# Fitting a nanobody to a DUF3006 protein

One leucine, set in a strand of the target, meets two of this nanobody's binding loops at once. The target is a DUF3006 domain-containing protein from Bacillota.

Target sequence: MMESAVIDRIVDGRIAVLLVGEKQEQFLFPLEDLPKGAKEGSWLLVRIEEKKLLAAKLDEAKLAEAKKRIEAKLDRLRRRGRD

Starting nanobody: QVQLVESGGGLVQAGGSLRLSCAVSGRTYKNLVVGWFRQAPGKEREFVAGILFGGPYTYVADSAKGRFTISRDNAKNSVYLQMDSLKPEDTALYYCAATLFAGAFRLGEADEYDYWGQGTQVTVSS

Predicted starting complex, target first:
């Protein structure tokens, strides 16, 4: 099962600290094991079994959701300002 | 191999402070993770705090946030748990644990740690 995660910080340019799942558990990953382009604030979908990273990819759906929320907030502000 | 020796436990009044030490011997590497766990009677072992020995990463569990601080002294190969504002519910056997970080690592999961000390007792009286 893939879980949602976010990169909280990158330590010494080599270790990524991730908050994983709904409990936001602290996981440490070697940065080299993560998808290319992963950086602080990136959302990932990860699969971890028996202390191994079996799969990881950037979570494009989370990025799209964040963009939609920002655009909706801007649209709401524009309508309110015309009232 | 890595060996761990805890010290600094004891009896203290509620509101008081203790500093636990974990002396790390054997080979130490920049990827060594050290954690403190505790186990109260009748309860499961609980993660308290963790530190990356070779880097500036620390984390303190929510139950101890704001009261406990984890630190290291690399010259002495030691990790410290400073415990302030102690409460009776902090009474437990405290363990230092360590492992060499190589892959995905769940900081708060005890079975991810390869090396363990024998523990030091902390008792907080009301």
């Amino acid at each position: 099962m893939m879980e949602s995660a976010v990169i909280d910080r990158i330590v010494d340019g080599r270790i990524a600290v991730l908050l994983v799942g709904e409990k936001q558990e602290q996981f440490l990953f070697p940065l080299e094991d993560l998808p290319k382009g992963a950086k602080e604030g990136s959302w990932l979908l990860v699969r971890i079994e028996e202390k191994k990273l079996l799969a990881a990819k950037l979570d494009e759906a989370k990025l799209a959701e964040a963009k939609k929320r920002i655009e909706a907030k801007l649209d709401r502000l524009r309508r309110r300002g015309r009232d | 191999q890595v060996q761990l020796v805890e010290s600094g436990g004891g009896l203290v009044q509620a509101g008081g402070s203790l500093r636990l030490s974990c002396a790390v011997s054997g080979r130490t590497y920049k990827n060594l993770v050290v954690g403190w766990f505790r186990q109260a009677p009748g309860k499961e072992r609980e993660f308290v705090a963790g530190i990356l020995f070779g880097g500036p990463y620390t984390y303190v569990a929510d139950s101890a946030k704001g009261r406990f601080t984890i630190s290291r002294d690399n010259a002495k190969n030691s990790v410290y748990l400073q415990m302030d504002s102690l409460k009776p519910e902090d009474t437990a056997l405290y363990y230092c644990a360590a492992t060499l970080f190589a892959g995905a690592f769940r900081l708060g999961e005890a079975d991810e740690y390869d090396y363990w000390g024998q523990g030091t007792q902390v008792t907080v009286s009301s």

That leucine, target Leu28, touches binder Tyr57 in CDR2 and Phe101 and Phe105 in CDR3. Numbering runs sequentially along each chain, not by an antibody scheme. All mutations are in the binder, and each trial is compared with the incumbent, the best design so far. However plausible they look, the structures and binding effects here are computed, not measured.

## CDR3 and CDR2 against the target's strands

Q: Ala104 in CDR3 rests against target Phe29 and Lys52. Is A104P worth making?

A: Probably not here; binding is predicted to fall. No reliable pose emerges, so the cause is unclear.

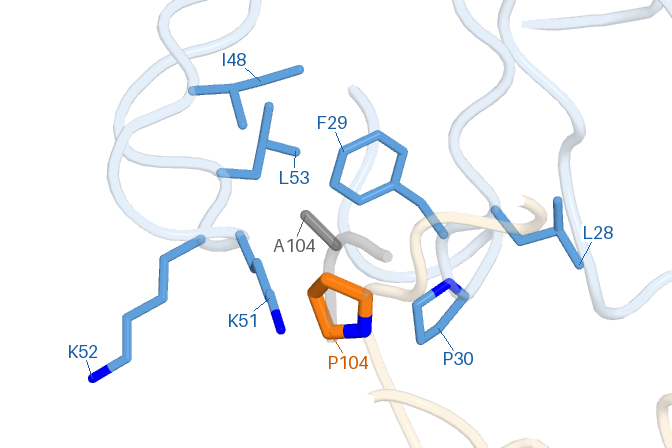
A104P, with the old side chain gray, the new one orange, and target residues including Phe29 and Lys52 blue. In every panel, a dashed line is a polar contact in that particular model; some don't hold up in repeat predictions, and the text doesn't count them.

Q: Binder Tyr57 lies against target Arg9, Val11, Val17 and Leu28 and hydrogen-bonds to Gln26. What happens to binding with Y57W?

A: It likely goes down, and the variant cannot be placed confidently. The larger ring may fit poorly in this version of the binder.

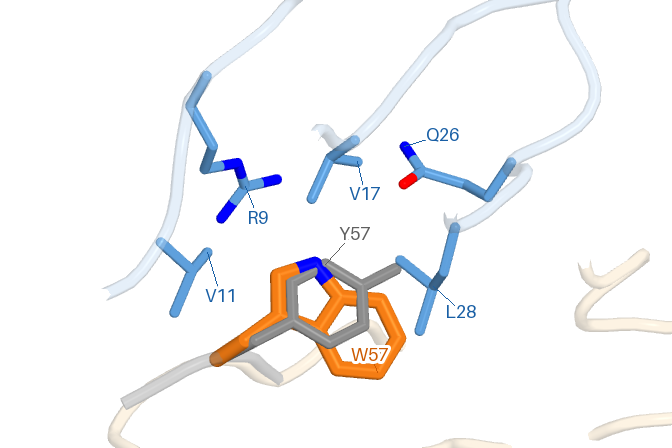
Y57W overlaid on the earlier pose, near target Val11, Val17, Gln26 and Leu28.

Q: Asn31 in CDR1 grazes target Arg14, and Thr58 in CDR2 grazes target Arg9. Does N31G with T58G sacrifice binding strength?

A: Yes, a loss is predicted, with no dependable pose. Two new glycines may loosen the loops.

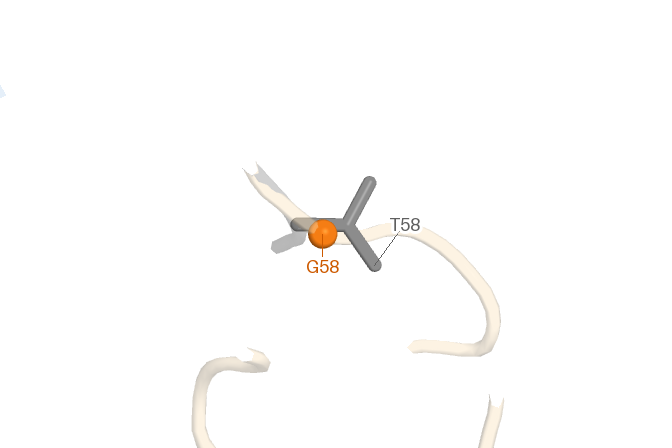
T58G overlaid on the earlier pose, with no target residue close enough to draw.

## CDR3 from Gln26 to Lys51 of the target

Q: Binder Phe101 covers target Ile15, Leu28, Phe29 and Pro30, while binder Glu112 touches target Lys51. What is the likely effect of F101L with E112D?

A: Likely no real change, so the starting design remains the incumbent. Leu101 keeps only target Ile15 and Leu28, and binder Arg106 loses its salt bridge to target Glu25. Target Lys51 gains a backbone hydrogen bond with binder Asp112 and packing from Ala104, which may compensate.

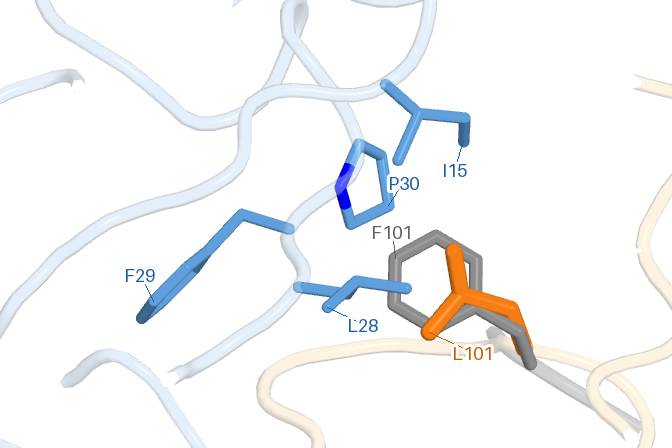
F101L beside target Ile15, Leu28, Phe29 and Pro30.

Q: Binder Phe105 and Leu107 pack against target Leu28 and Gln26 respectively, also pairing backbone to backbone with them. Is F105L with L107Q worthwhile?

A: Probably not; weaker binding is expected, and the pose is uncertain. A smaller side chain at 105 or a polar one at 107 may support that pairing less well.

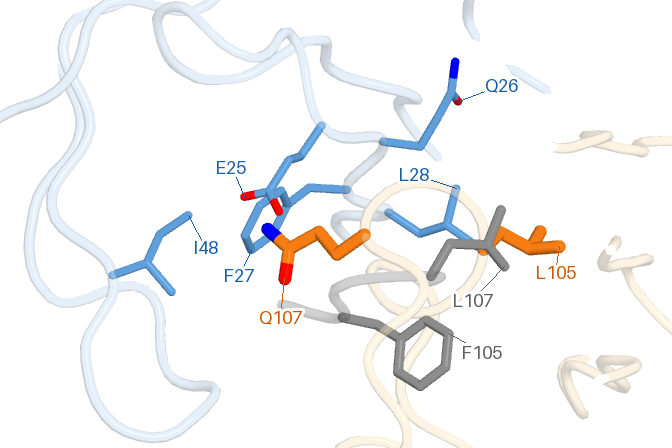
F105L and L107Q overlaid on the earlier pose, along target Gln26, Phe27 and Leu28.

Q: Binder Gly103 brushes target Leu28 and Pro30, near where binder Phe105 pairs with the strand. What happens with G103K and F105Y?

A: Binding likely drops. Without a trustworthy pose, crowding by the lysine or the added hydroxyl is only a guess.

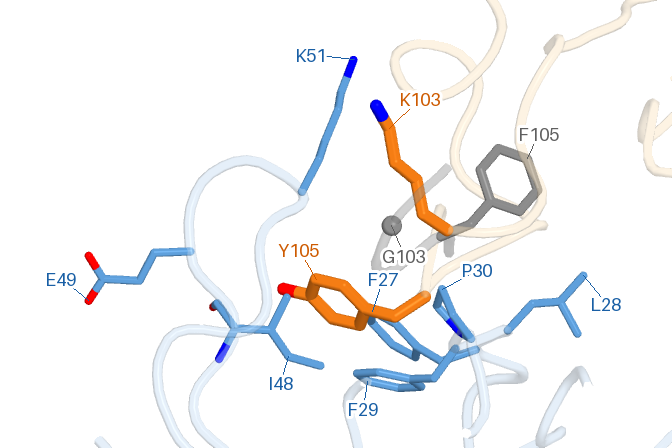
G103K and F105Y overlaid on the earlier pose, near target Leu28, Phe29 and Pro30.

Q: Binder Asp111 makes a backbone hydrogen bond with target Lys51. Does D111N sacrifice binding strength?

A: No, predicted strength improves, and this becomes the incumbent. Asn111 only grazes target Lys51, while binder Ala104 now packs against that lysine. The contacts do not readily explain why removing a negative charge here helps.

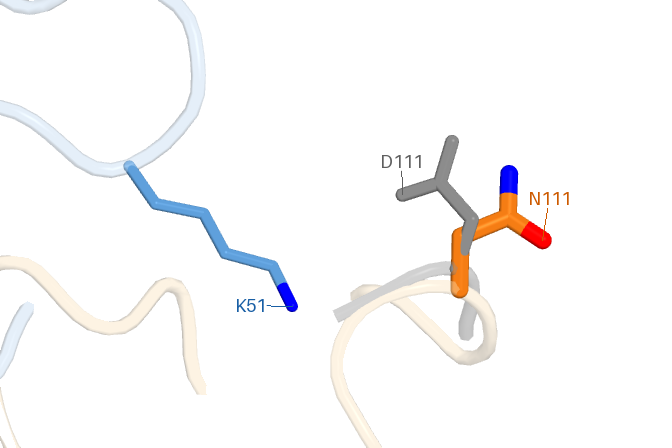
D111N beside target Lys51.

## CDR1 and CDR2 around target Val11 and Arg14

Q: Binder Gly55 skims target Asp12, and binder Tyr57 still contacts target Arg9, Val11, Val17, Gln26 and Leu28. What is the likely effect of G55A with Y57W?

A: Likely a gain in predicted binding, and both mutations carry forward. Ala55 lightly touches target Val11, Asp12 and Arg14. Trp57 keeps the hydrophobic contacts with target Val11, Val17 and Leu28 but gives up Arg9 and Gln26. Since Y57W alone scores poorly in the starting design, context seems to matter: alanine may steady the loop around the larger ring, or Asn111 may contribute.

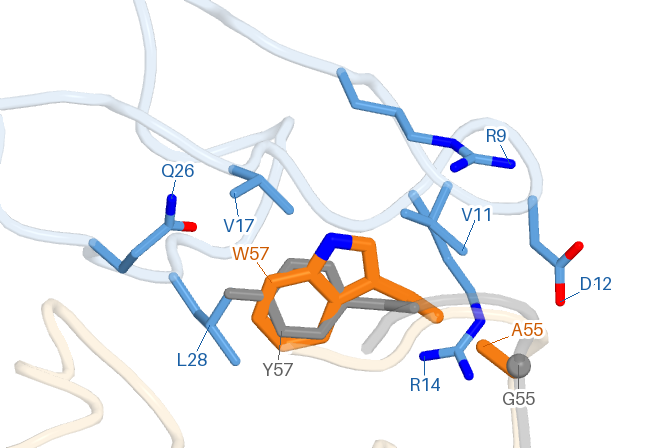
G55A and Y57W near target Val11, Asp12, Arg14, Val17 and Leu28.

Q: Binder Asn31 now hydrogen-bonds to target Arg14, and binder Trp57 covers target Val11, Val17 and Leu28. Is N31Y with W57V worth making?

A: Probably not; binding is predicted to fall sharply, with no reliable pose. Valine may be too small to span the patch, and tyrosine may forfeit the hydrogen bond.

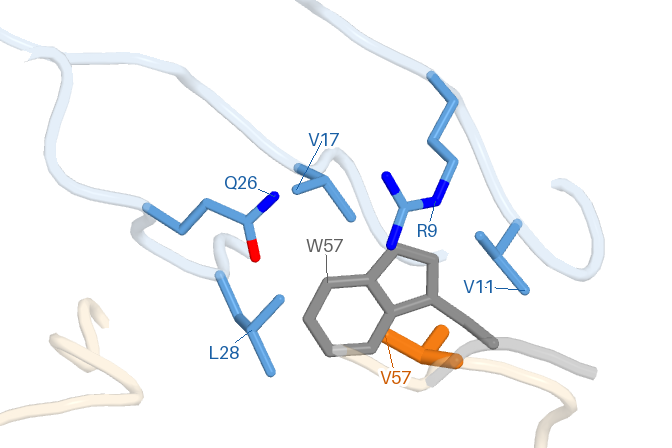
W57V facing target Val11, Val17 and Leu28.

Q: Lys30 in CDR1 meets target Arg14 through packing and a backbone hydrogen bond, while binder Trp57 sits on the hydrophobic patch. What happens with K30E and W57Y?

A: Binding likely declines. Tyr57 recovers its contacts with target Arg9 and Gln26, but Glu30 hardly reaches target Arg14 despite their opposite charges. Either that looser contact or the smaller ring could be responsible.

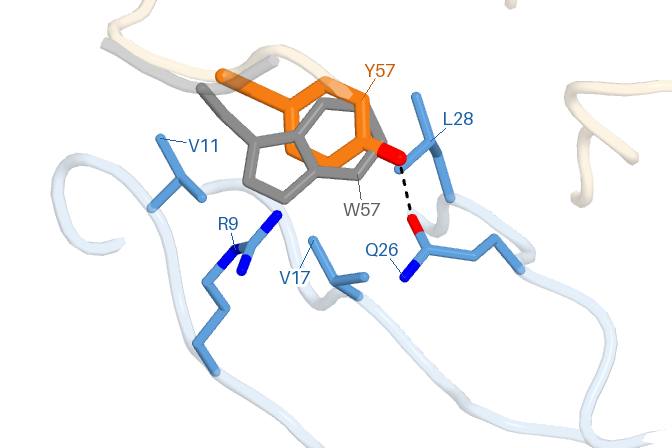
W57Y among target Arg9, Val11, Val17, Gln26 and Leu28.

## The target surface from Ile15 to Pro30

Q: Binder Ala55 skims target Val11, Asp12 and Arg14, and binder Phe101 covers target Ile15, Leu28, Phe29 and Pro30. Does A55G with F101L sacrifice binding strength?

A: Yes, a large loss is predicted, and the binder's placement becomes uncertain. A more flexible CDR2 may compound reduced packing in CDR3.

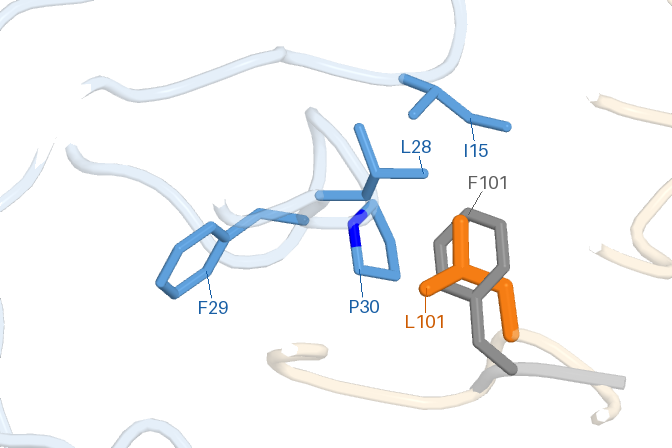
F101L, from the variant with A55G, near target Ile15, Leu28, Phe29 and Pro30.

Q: With binder Phe101 on that same surface, what is the likely effect of F101L alone?

A: Likely a loss, though milder than with A55G, which suggests that Ala55 helps. Leu101 holds target Ile15 and Leu28 but misses Phe29 and Pro30, while binder Val33 gains contact with target Leu28. The ring's reach probably matters, a cost perhaps masked in the earlier pairing with E112D.

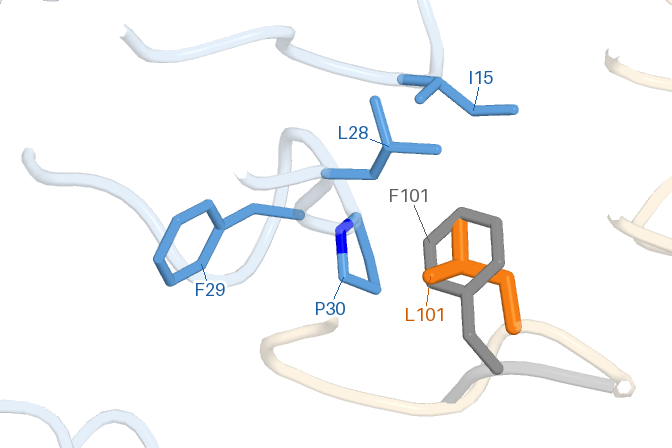
F101L alone against target Ile15, Leu28, Phe29 and Pro30.

Q: Arg106 in CDR3 forms a salt bridge with target Glu25 and leans on Phe27. Is R106Q worthwhile?

A: Probably not; binding is expected to weaken. Gln106 still touches target Phe27 and hydrogen-bonds to Glu25, so the missing charge is the likeliest cause.

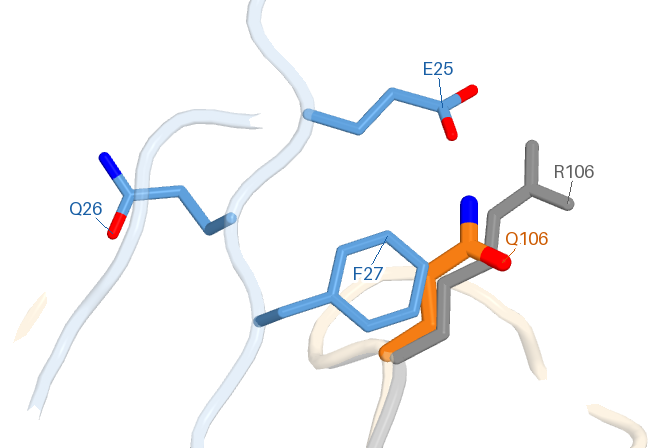
R106Q beside target Glu25, Gln26 and Phe27.

Q: Tyr59 in CDR2 rests on target Gln26, and binder Glu112 has packing and a backbone hydrogen bond with target Lys51. What happens with Y59R and E112D?

A: Binding likely goes down. Arg59 adds a hydrogen bond to target Gln26, but Asp112 loses the one to target Lys51, and binder Pro56 no longer packs against target Val11. Those losses may outweigh the new bond.

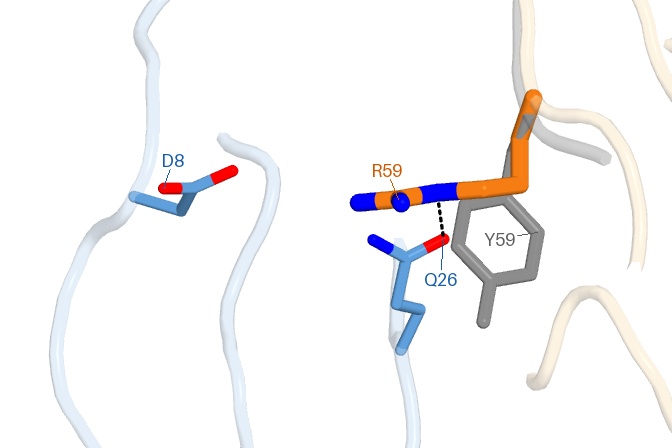
Y59R near target Asp8 and Gln26.

## CDR3 around target Phe29 and its strand

Q: Gly54 in CDR2 grazes target Asp12 and Arg14. Binder Ala104 touches target Phe29 and Lys51, pairing with the latter's backbone. Does G54S with A104P sacrifice binding strength?

A: No, predicted strength improves, and the pair joins the incumbent. Ser54 keeps the same light contacts, while Pro104 nestles among target Phe29, Ile48, Lys51, Lys52 and Leu53. Binder Val33 gains target Leu28, and binder Phe101 loses target Phe29. Broader packing may repay the lost backbone bond, but A104P alone fares worse in the starting design, so any benefit seems to depend on Ser54 or the earlier mutations.

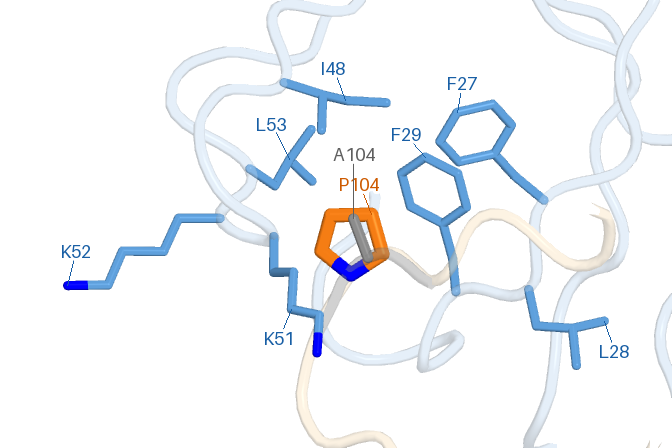
A104P among target Phe29, Ile48, Lys51, Lys52 and Leu53.

Q: Binder Pro104 occupies that niche, and binder Phe105 pairs with target Leu28. What is the likely effect of P104W with F105M?

A: Likely a large loss in binding. Trp104 adds target Phe27 and a hydrogen bond to the Lys51 backbone, and Met105 preserves the pairing. However, binder Leu52 loses target Leu28, and binder Glu112 loses target Lys51. Tryptophan's bulk may displace other contacts, or the ring at 105 may be missed.

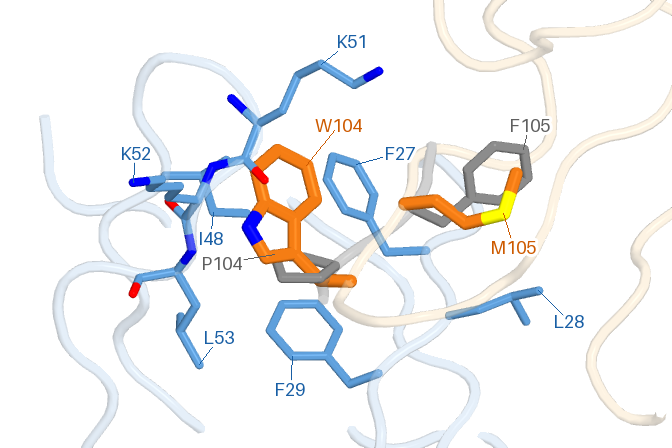
P104W and F105M near target Phe27, Leu28, Phe29 and Lys51.

Q: Binder Phe105 and Leu107 still line target Leu28 and Gln26. Is F105Y with L107M worth making?

A: Probably not; a steep fall in binding is predicted. Both backbone bonds survive, Met107 also reaches target Leu28, and binder Trp57 gains target Arg9. Yet binder Val33 and Pro56 lose packing with target Leu28 and Asp12 respectively, and binder Glu112 loses its hydrogen bond to target Lys51. The interface may shift, though the contacts hardly explain so large a drop.

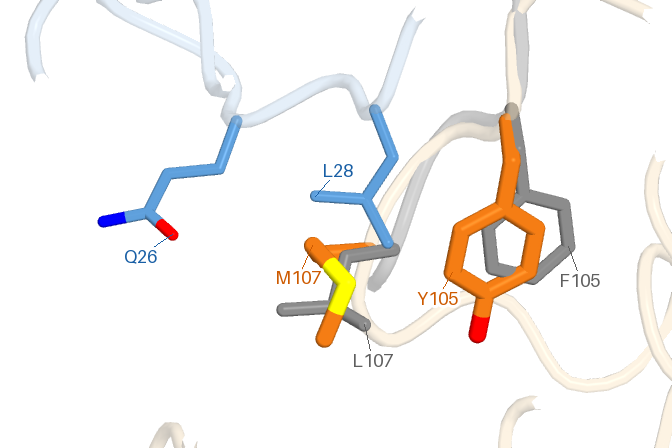
F105Y and L107M beside target Gln26 and Leu28.

## The whole interface

The best design carries G54S, G55A, Y57W, A104P and D111N. It is predicted to bind far better than the start, with a confidently modelled interface.

Final nanobody: QVQLVESGGGLVQAGGSLRLSCAVSGRTYKNLVVGWFRQAPGKEREFVAGILFSAPWTYVADSAKGRFTISRDNAKNSVYLQMDSLKPEDTALYYCAATLFAGPFRLGEANEYDYWGQGTQVTVSS

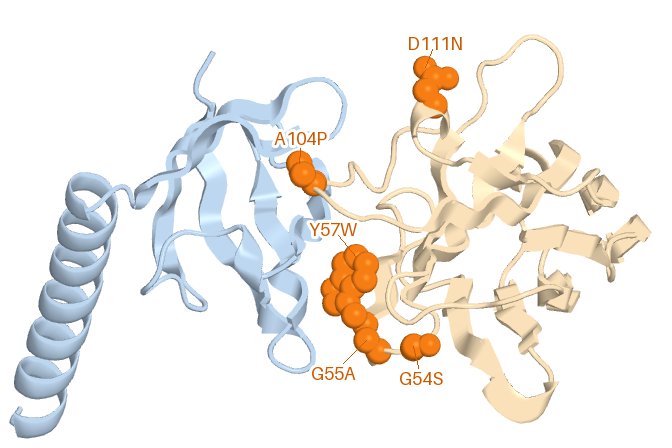
The final complex, with the target pale blue, the binder pale orange, and side chains that differ from the start as orange spheres.

The predictions favor a CDR3 whose backbone pairs with target Gln26 and Leu28 through Phe105 and Leu107. Between them, they prefer positively charged Arg106 facing target Glu25. They also favor broad aromatic side chains on either side of target Leu28: binder Phe101 over target Ile15 and Pro30, and binder Trp57, accompanied by Ala55, over target Val11 and Val17.

Near target Lys51, they favor neutral Asn111 and compact Pro104 in the binder, the latter in a design that also has Ser54. Binder Lys30 and Asn31 hold target Arg14 through hydrogen bonds.

The predictions discourage shrinking the aromatics at binder positions 57 and 101 or neutralizing 106. Replacing 105 or 107, or adding bulk at 104, also fares badly, though only paired mutations test these. Finally, avoid discarding a mutation on one result, since Trp57 and Pro104 each lose alone yet belong to the best predicted design.